# Side-chain swaps in a nanobody against a Bacteroidota dTTP/UTP pyrophosphatase

Target pyrophosphatase: MNSMYRIILGSASPRRQQLLEGTDLPFTVEPVNGLDEKHLPPETNPDEIPLLLARSKSLAFPRPLEVDELLITADTLVFSKVLTETRGSNTRWTVLGKPASAREAYLMLERLSGSCHKVITGICLRFGDQKAHPEPIVFSDYSLVWFMPLLQEEISYYVNKYKPYDKAGSYGVQEWIGYIGIERIEGSYFNVMGFPVHLLWKHLKELHVISFS

Starting nanobody: QVQLQESGGGLVQPGGSLRLSCAASGFTFSDFTMSWVRQAPGEGREWVSDISGKLGFTFYADSVKGRFTIARDNVKNTLYLLMDSLKSDDTAVYYCARYGLYLGGSGLEGFPHWGQGTQVTVSS

Predicted structure:
Amino acid sequence: MNSMYRIILGSASPRRQQLLEGTDLPFTVEPVNGLDEKHLPPETNPDEIPLLLARSKSLAFPRPLEVDELLITADTLVFSKVLTETRGSNTRWTVLGKPASAREAYLMLERLSGSCHKVITGICLRFGDQKAHPEPIVFSDYSLVWFMPLLQEEISYYVNKYKPYDKAGSYGVQEWIGYIGIERIEGSYFNVMGFPVHLLWKHLKELHVISFS
Amino acid sequence: QVQLQESGGGLVQPGGSLRLSCAASGFTFSDFTMSWVRQAPGEGREWVSDISGKLGFTFYADSVKGRFTIARDNVKNTLYLLMDSLKSDDTAVYYCARYGLYLGGSGLEGFPHWGQGTQVTVSS
């Protein structure tokens, strides 16, 4: 599999590395950190947050891109449905980022247990060739995920054994908890892992990055 | 409107026991993790304990582990803190708190709703 550009994955995520390897495209890894969701205005549309964070990571890349380079950055967030008022059923979505402690991981997984949540990944493509591609290209994918009701013991077992502190919503779909606890997924499984490779591939084809020669 | 009303504080001797209560209204109590947070004179706020709404997970600060017990009654919409083996270091105003809508990050920033507090004084 050939690429018209030297692809750089701007992510420390082992899952994104694995998924991009699965495309057979050559790439290198240069991790970068951007803003997190707490630094965004409170009025920000939740559906736009992963796009803005992926773009923020791209702009935080610590050096100029060479003309033959393509930088890929991504951000994944989990959105939980919450009823916040006693007067009526106003559906609101809260953002579940990465847990800062075992305590937060337990509380996040309890919130997801027996309910449906949304997983959104934003991707930003930025080319060093400013003449051909003057603006970053951003897009997102979402999936709906249904958890079975989970026992306290199942949540404790998972958190203690798998230590899901690097994962939004405190879980990996590819891990034990996905095997025993996820009833249904609507959308891309790989988006739930944090990298919608099918949608990335579609954009790379349209941008003439991919070559079968 | 979220309302949290603490009660049950008072003066107690070292080694004594006390039970705090927090009456909650204005929200679906059983859907939320509830917390106790305390503030000693001249000190910052210190997280004490949590209890989750659905599965009943409990968490304690190391300073109170083994001495304090958090409990809730989802029928009466009441949060409790049973305090045993009290020490002078436990002297503080104790606040009932509800978790916010944003999860992630550390410490007390996750508690946008607080009661007025109840004073616990441990002195010989």
């Amino acid at each position: 599999m050939n690429s018209m550009y030297r692809i750089i994955l701007g992510s420390a995520s082992p899952r994104r590395q694995q998924l991009l390897e699965g495309t057979d495209l050559p790439f290198t890894v240069e991790p970068v950190n951007g803003l997190d969701e707490k630094h965004l205005p409170p009025e920000t549309n939740p559906d736009e947050i992963p796009l803005l964070l992926a773009r923020s990571k791209s702009l935080a890349f610590p050096r100029p891109l060479e003309v033959d380079e393509l930088l890929i950055t991504a951000d994944t967030l989990v959105f939980s449905k919450v009823l916040t008022e006693t007067r009526g059923s106003n559906t609101r979505w809260t953002v579940l980022g990465k847990p800062a402690s075992a305590r937060e991981a337990y509380l996040m997984l309890e919130r997801l247990s027996g309910s449906c949540h949304k997983v959104i990944t934003g991707i930003c493509l930025r080319f060093g060739d400013q003449k051909a591609h003057p603006e970053p290209i951003v897009f997102s994918d979402y999936s709906l995920v249904w958890f079975m009701p989970l026992l306290q013991e199942e949540i404790s077992y998972y958190v203690n054994k798998y230590k899901p502190y690097d994962k939004a919503g405190s879980y990996g779909v590819q891990e034990w908890i996905g095997y025993i606890g996820i009833e249904r997924i609507e959308g891309s499984y790989f988006n739930v892992m944090g990298f919608p490779v099918h949608l990335l591939w579609k954009h790379l084809k349209e941008l003439h990055v991919i070559s079968f020669s | 409107q979220v309302q949290l009303q603490e009660s049950g504080g008072g003066l107690v001797q070292p080694g004594g026991s006390l039970r705090l209560s927090c009456a909650a209204s204005g929200f679906t109590f059983s859907d939320f993790t509830m917390s106790w947070v305390r503030q000693a004179p001249g000190e910052g706020r210190e997280w004490v304990s949590d209890i989750s709404g659905k599965l009943g997970f409990t968490f304690y600060a190391d300073s109170v582990k083994g001495r304090f017990t958090i409990a809730r009654d989802n029928v009466k919409n009441t949060l409790y803190l049973l305090m045993d083996s009290l020490k002078s270091d436990d002297t503080a105003v104790y606040y009932c708190a509800r978790y916010g809508l944003y999860l992630g990050g550390s410490g007390l920033e996750g508690f946008p709703h607080w009661g007025q507090g109840t004073q616990v004084t441990v002195s010989s």

The site centers on a target helix bearing R103, E104, Y106, L107 and E110, flanked by a strand around L96 and a helix carrying Q152 and I155. Numbering is sequential along each chain, not an antibody scheme. All structures and changes in binding are predicted rather than measured.

Swaps are in the binder. Each candidate derives from, and is compared with, the reference: the best design so far.

## G26K, F57N, G105K

The first candidate swaps G to K at positions 26 and 105, both making little or no contact, and F to N at position 57, which rests against target Y106, Q152 and I155. Its rank is essentially unchanged. N57 loses I155 but hydrogen-bonds to Q152, and the shifted binder gains contacts with target P42 and V95, which may compensate.

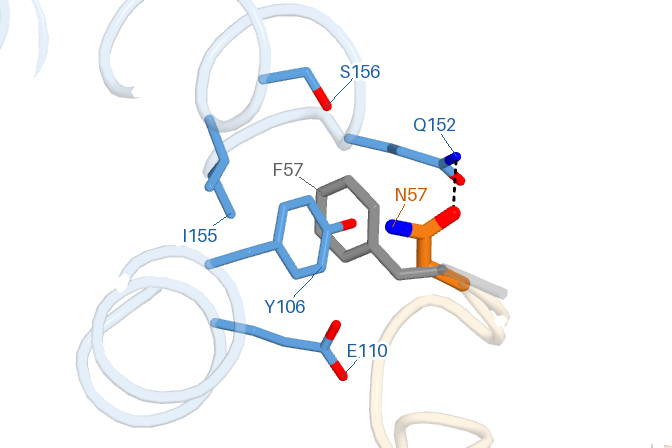
F to N at position 57 (old side chain gray, new orange), with target Y106, Q152 and I155 (blue). These views use one predicted model apiece and draw its polar contacts as dashes; only those that persist from model to model count as bonds in the text.

## F59L, Y99R, G104R

The swaps are F to L at position 59, Y to R at position 99 and G to R at position 104. Both aromatics contact target R103 and L107, while the glycine grazes target K38. Predicted binding weakens sharply. No reliable pose emerges, perhaps because the arginines meet like charges.

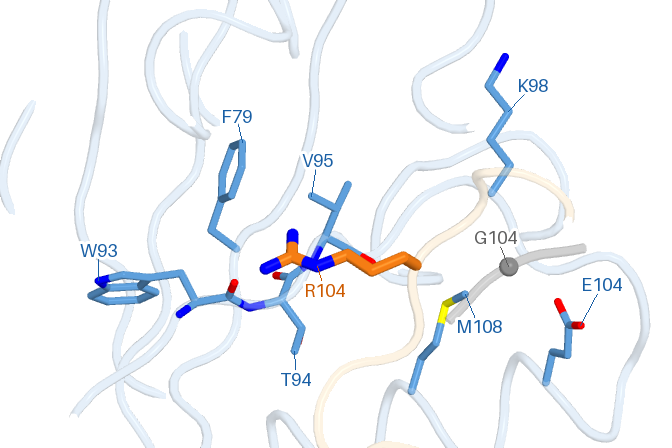
G to R at position 104, overlaid on the reference pose near target K98, E104 and M108.

## F57H, F59I, Y99I

F to H at position 57, F to I at position 59 and Y to I at position 99 replace rings covering target R103, Y106 and L107. The candidate ranks far lower. Its placement is uncertain, suggesting that this helix favors broad aromatic cover.

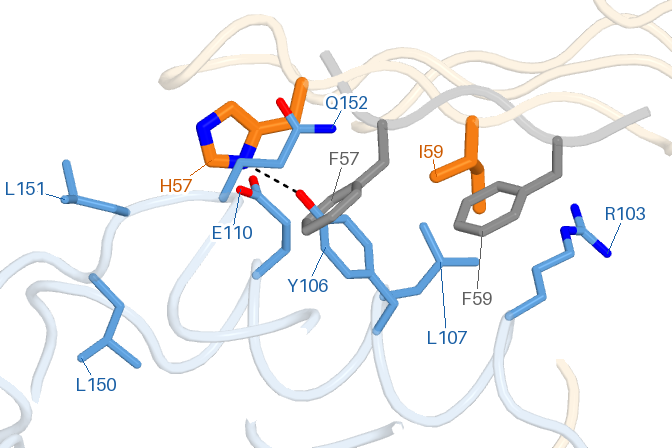
F to H at position 57 and F to I at position 59, near target R103, Y106 and L107.

## K54R, G100R, G105L

K to R at position 54, which contacts target E110, accompanies G to R at position 100 and G to L at position 105, both marginal contacts. Predicted binding holds steady. R54 adds hydrogen bonds to the target backbone at E110 and S113, without evident benefit.

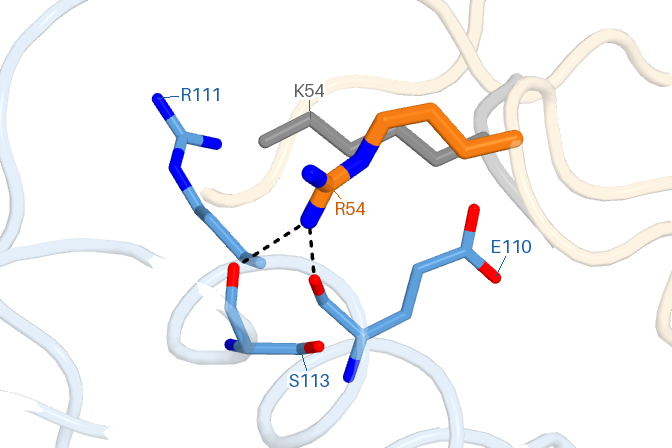
K to R at position 54, near target E110 and S113.

## S52N, L55F, G56R

S to N at position 52 and L to F at position 55 alter hydrogen-bond partners of target E110, which the glycine swapped by G to R at position 56 brushes. The modelled interaction gets much weaker. No dependable structure results; the larger side chains may crowd this turn.

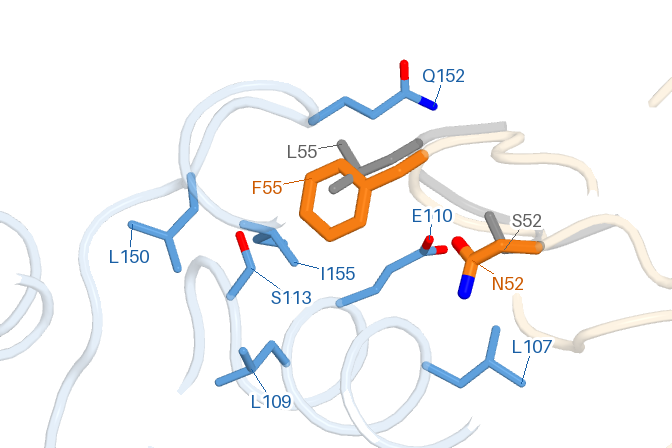
S to N at position 52 and L to F at position 55, overlaid on the reference pose near target E110.

## D50W, F57L, L101Q

This candidate has D to W at position 50, salt-bridged to target R103; F to L at position 57, against target Y106; and L to Q at position 101, against target V82. It ranks much lower and cannot be placed confidently. Losing the salt bridge is one plausible cause.

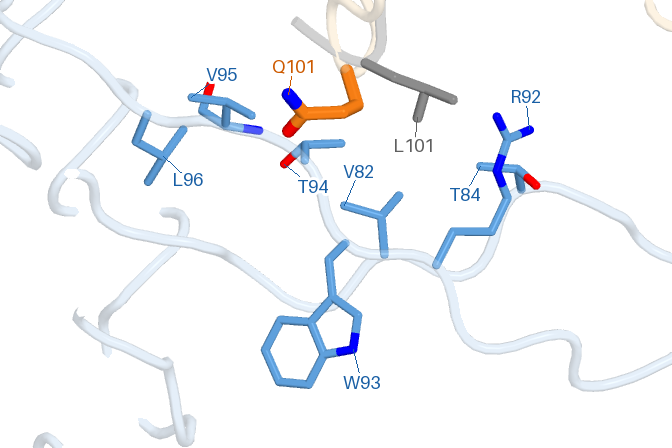
L to Q at position 101, overlaid on the reference pose near target V82 and L96.

## G56I, S106T, P112A

G to I at position 56 and S to T at position 106 change residues skimming target Q152 and E104, respectively; P to A at position 112 lies outside the interface. The combination is predicted to strengthen binding and becomes the reference. T106 now lies against E104 and hydrogen-bonds to it through its backbone, though no swap can be credited individually.

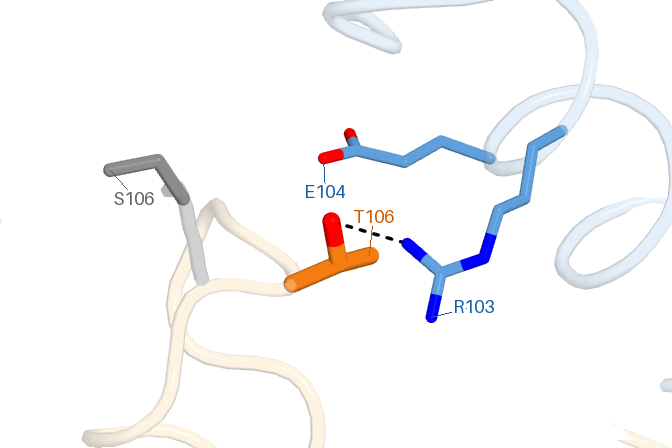
S to T at position 106 near target R103 and E104, with the old binder overlaid on the new pose.

## K54R, G105L, G110A

K to R at position 54, on target E110, joins G to L at position 105, grazing target E104, and G to A at position 110, which lacks a partner. The ranking hardly moves. R54 retains the backbone bond, while binder T106 loses its packing against E104, apparently at little cost.

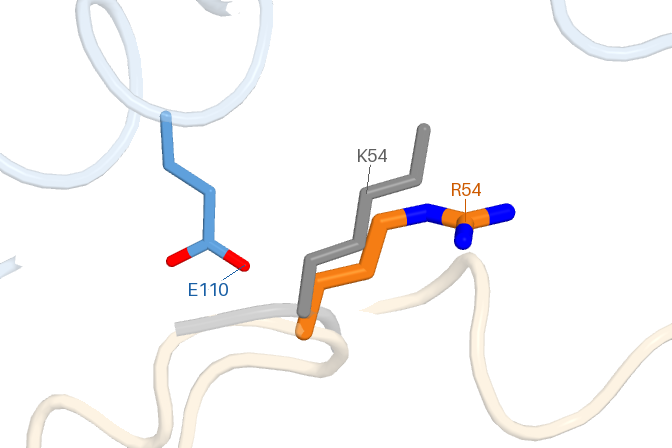
K to R at position 54, beside target E110.

## T28Q, D31I, F59E

T to Q at position 28 and D to I at position 31 are peripheral, whereas F to E at position 59 replaces a ring against target R103, Y106 and L107. Predicted binding falls steeply, leaving no trustworthy pose. A carboxylate probably suits this partly nonpolar patch poorly.

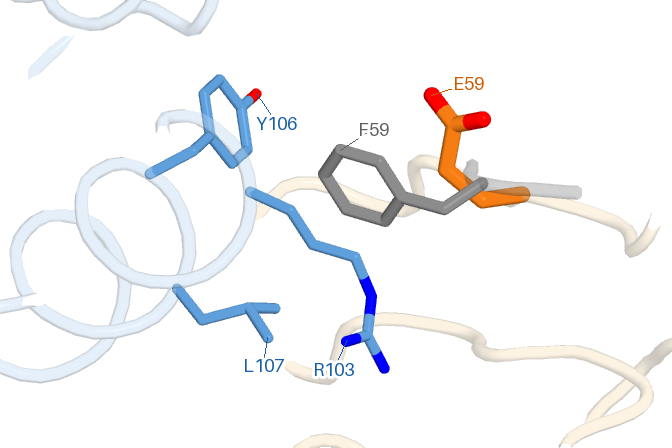
F to E at position 59, near target R103, Y106 and L107.

## I56G, T106S, G110A

I to G at position 56, near target Q152, and T to S at position 106, on target E104, restore starting residues, alongside the noncontacting G to A at position 110. The candidate ranks about level. S106 still packs against E104, suggesting that neither larger side chain is essential.

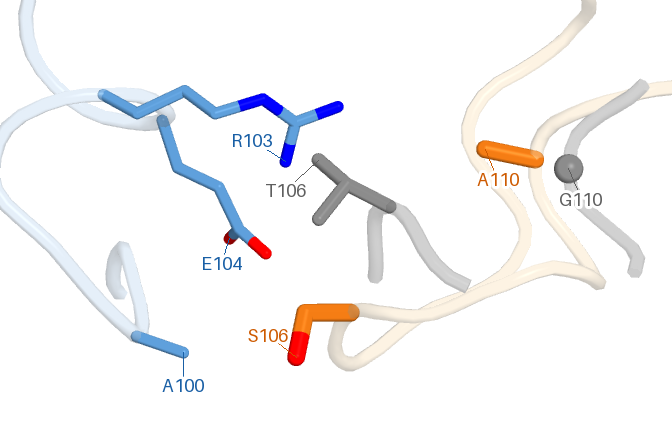
T to S at position 106 and G to A at position 110, with target R103 and E104.

## T33E, D50Y, Y102Q

T to E at position 33 and D to Y at position 50 affect contacts with target L107 and R103, respectively. Y to Q at position 102 replaces a ring touching target L96, E104 and M108. Binding is predicted to weaken greatly. The pose is unresolved; charge beside L107 or the missing salt bridge could contribute.

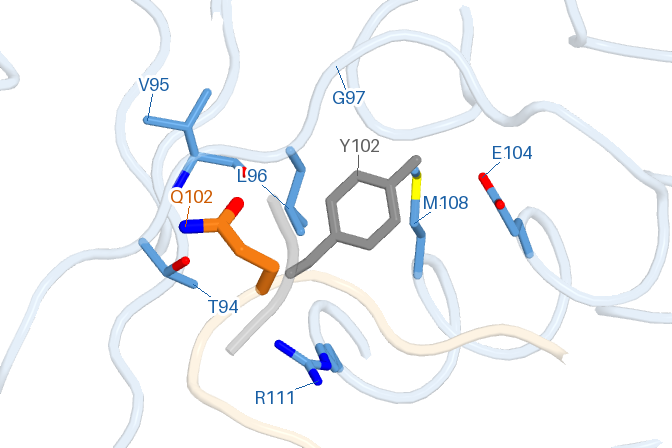
Y to Q at position 102, overlaid on the reference pose near target L96, E104 and M108.

## T28R, L55I, I56V

T to R at position 28, outside the interface, comes with L to I at position 55 and I to V at position 56, both beside target E110. The modelled interaction stays comparable. I55 and V56 engage target Q152, possibly offsetting losses that include binder S52's hydrogen bond to E110.

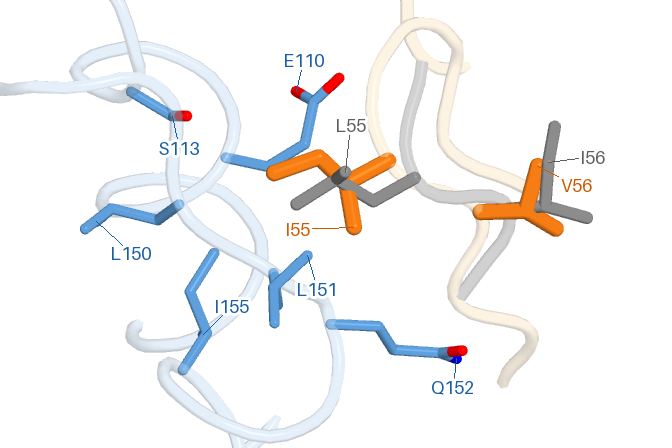
L to I at position 55 and I to V at position 56, near target E110 and Q152.

## S52D, L101Y, Y102R

S to D at position 52, L to Y at position 101 and Y to R at position 102 change partners of target E110, V82 and E104, respectively. The rank drops sharply. No clear binding mode appears, and repulsion between binder D52 and target E110 is one possible reason.

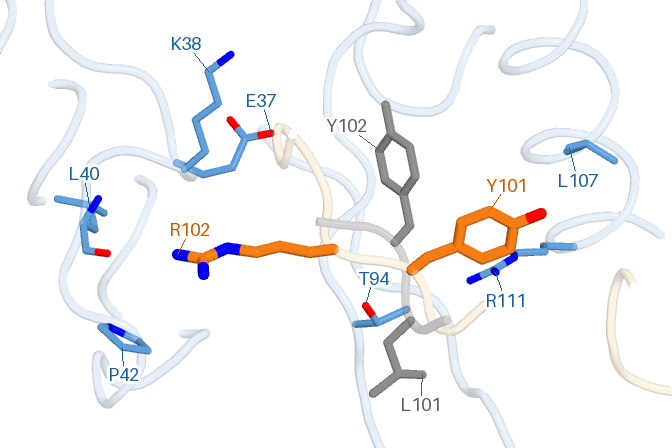
L to Y at position 101 and Y to R at position 102, overlaid on the reference pose near target K38 and T94.

## T33M, K54H, Y102N

The swaps are T to M at position 33, on target L107; K to H at position 54, on target E110; and Y to N at position 102, on target L96, E104 and M108. Predicted binding is far weaker. M33 and H54 keep their contacts, but N102 disengages and the binder shifts, perhaps into a poorer fit.

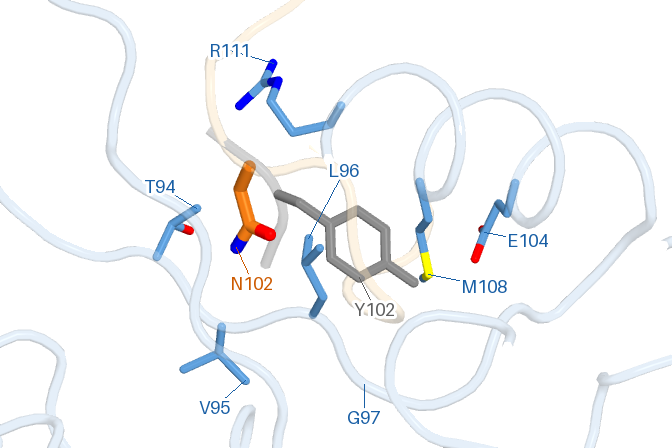
Y to N at position 102, near target L96, E104 and M108.

## F32Y, I56G, F111Y

F to Y at positions 32 and 111 and I to G at position 56 involve residues with at most glancing contact. The candidate ranks similarly. Y32 hydrogen-bonds to the target's L83 backbone and Y111 to target R103, but binder R98 loses its salt bridge to target E85, which may cancel these gains.

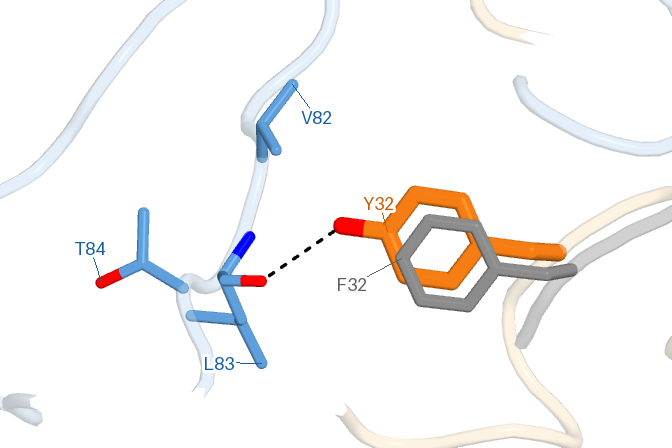
F to Y at position 32, near target L83.

## L55V, F57W, G105A

L to V at position 55, on target E110, accompanies F to W at position 57, among target Y106, Q152 and I155, and G to A at position 105, near target E104. The modelled interaction weakens greatly, with no settled pose. Tryptophan may be too bulky between the helices.

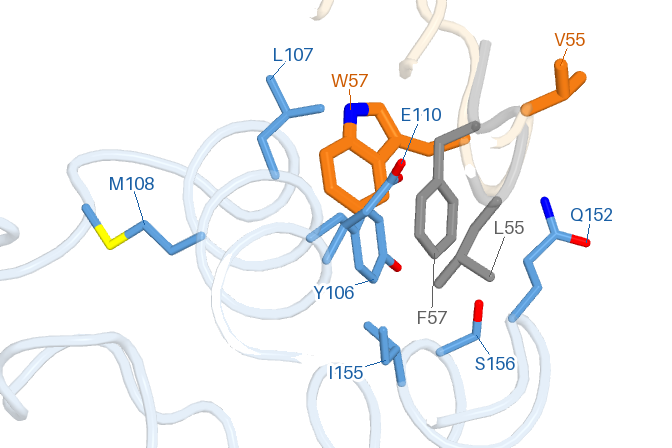
L to V at position 55 and F to W at position 57, overlaid on the reference pose near target Y106 and E110.

## D50Q, S52N, L55I

D to Q at position 50 neutralizes the partner of target R103, while S to N at position 52 and L to I at position 55 alter partners of target E110. This candidate ranks far lower and lacks a credible pose. Since I55 is tolerated in another candidate, the other two swaps are likelier causes.

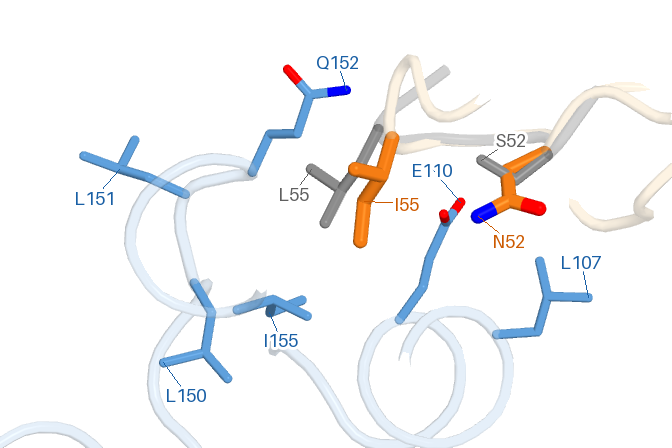
S to N at position 52 and L to I at position 55, overlaid on the reference pose near target E110.

## K54R, Y102E, T106R

K to R at position 54, on target E110, joins Y to E at position 102, on target L96, E104 and M108, and T to R at position 106, on target E104. The modelled interaction gets stronger, making this the reference.

E102 trades the tyrosine's contacts for target T94, binder L101 gains target L107, and R54 keeps its backbone bond. R106 approaches target K38, a like charge. The added leucine packing may help, but the contacts do not clearly explain the gain.

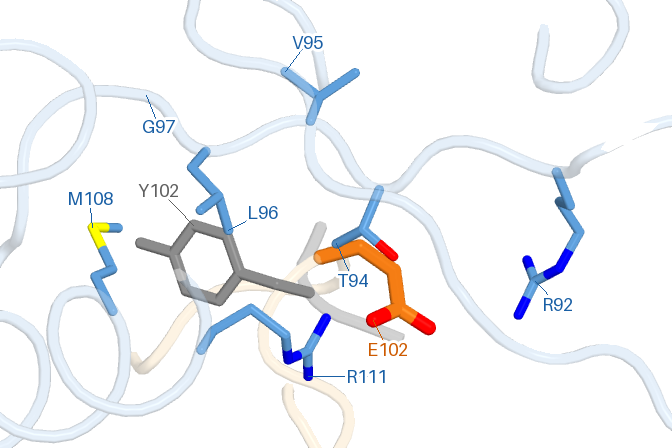
Y to E at position 102, near target T94, L96 and R111.

## G56I, P112A, K54R, Y102E and S106R together

This last reference is the best design overall. It ranks higher than the start, with moderate confidence in its predicted interface.

Final nanobody: QVQLQESGGGLVQPGGSLRLSCAASGFTFSDFTMSWVRQAPGEGREWVSDISGRLIFTFYADSVKGRFTIARDNVKNTLYLLMDSLKSDDTAVYYCARYGLELGGRGLEGFAHWGQGTQVTVSS

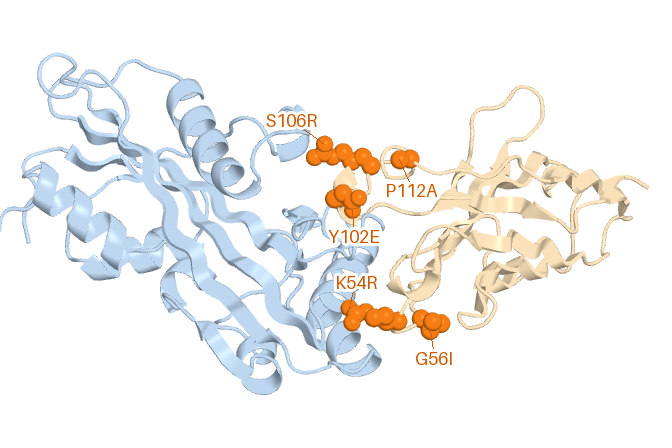
The final complex, with the target pale blue, the binder pale orange and changed side chains as orange spheres.

The predictions favor a binder that covers the central helix's nonpolar surface and pairs with its charges. Aspartate at position 50 meets target R103, supported by binder W47. Aromatic F59 and Y99, small T33 and aliphatic L101 surround target L107. A small, neutral S52 and the backbone of binder positions 53 to 55 hold target E110, which may explain why arginine fits at 54 and isoleucine at 55. Position 57 accommodates phenylalanine or asparagine against target Y106 and Q152, and binder E102 and R106 are favored in combination with R54.

The predictions disfavor candidates that remove the acid at binder position 50, strip the rings from 59 or 99, enlarge or charge 33 or 52, or replace L101. Because every swap comes with others, these preferences remain inferences.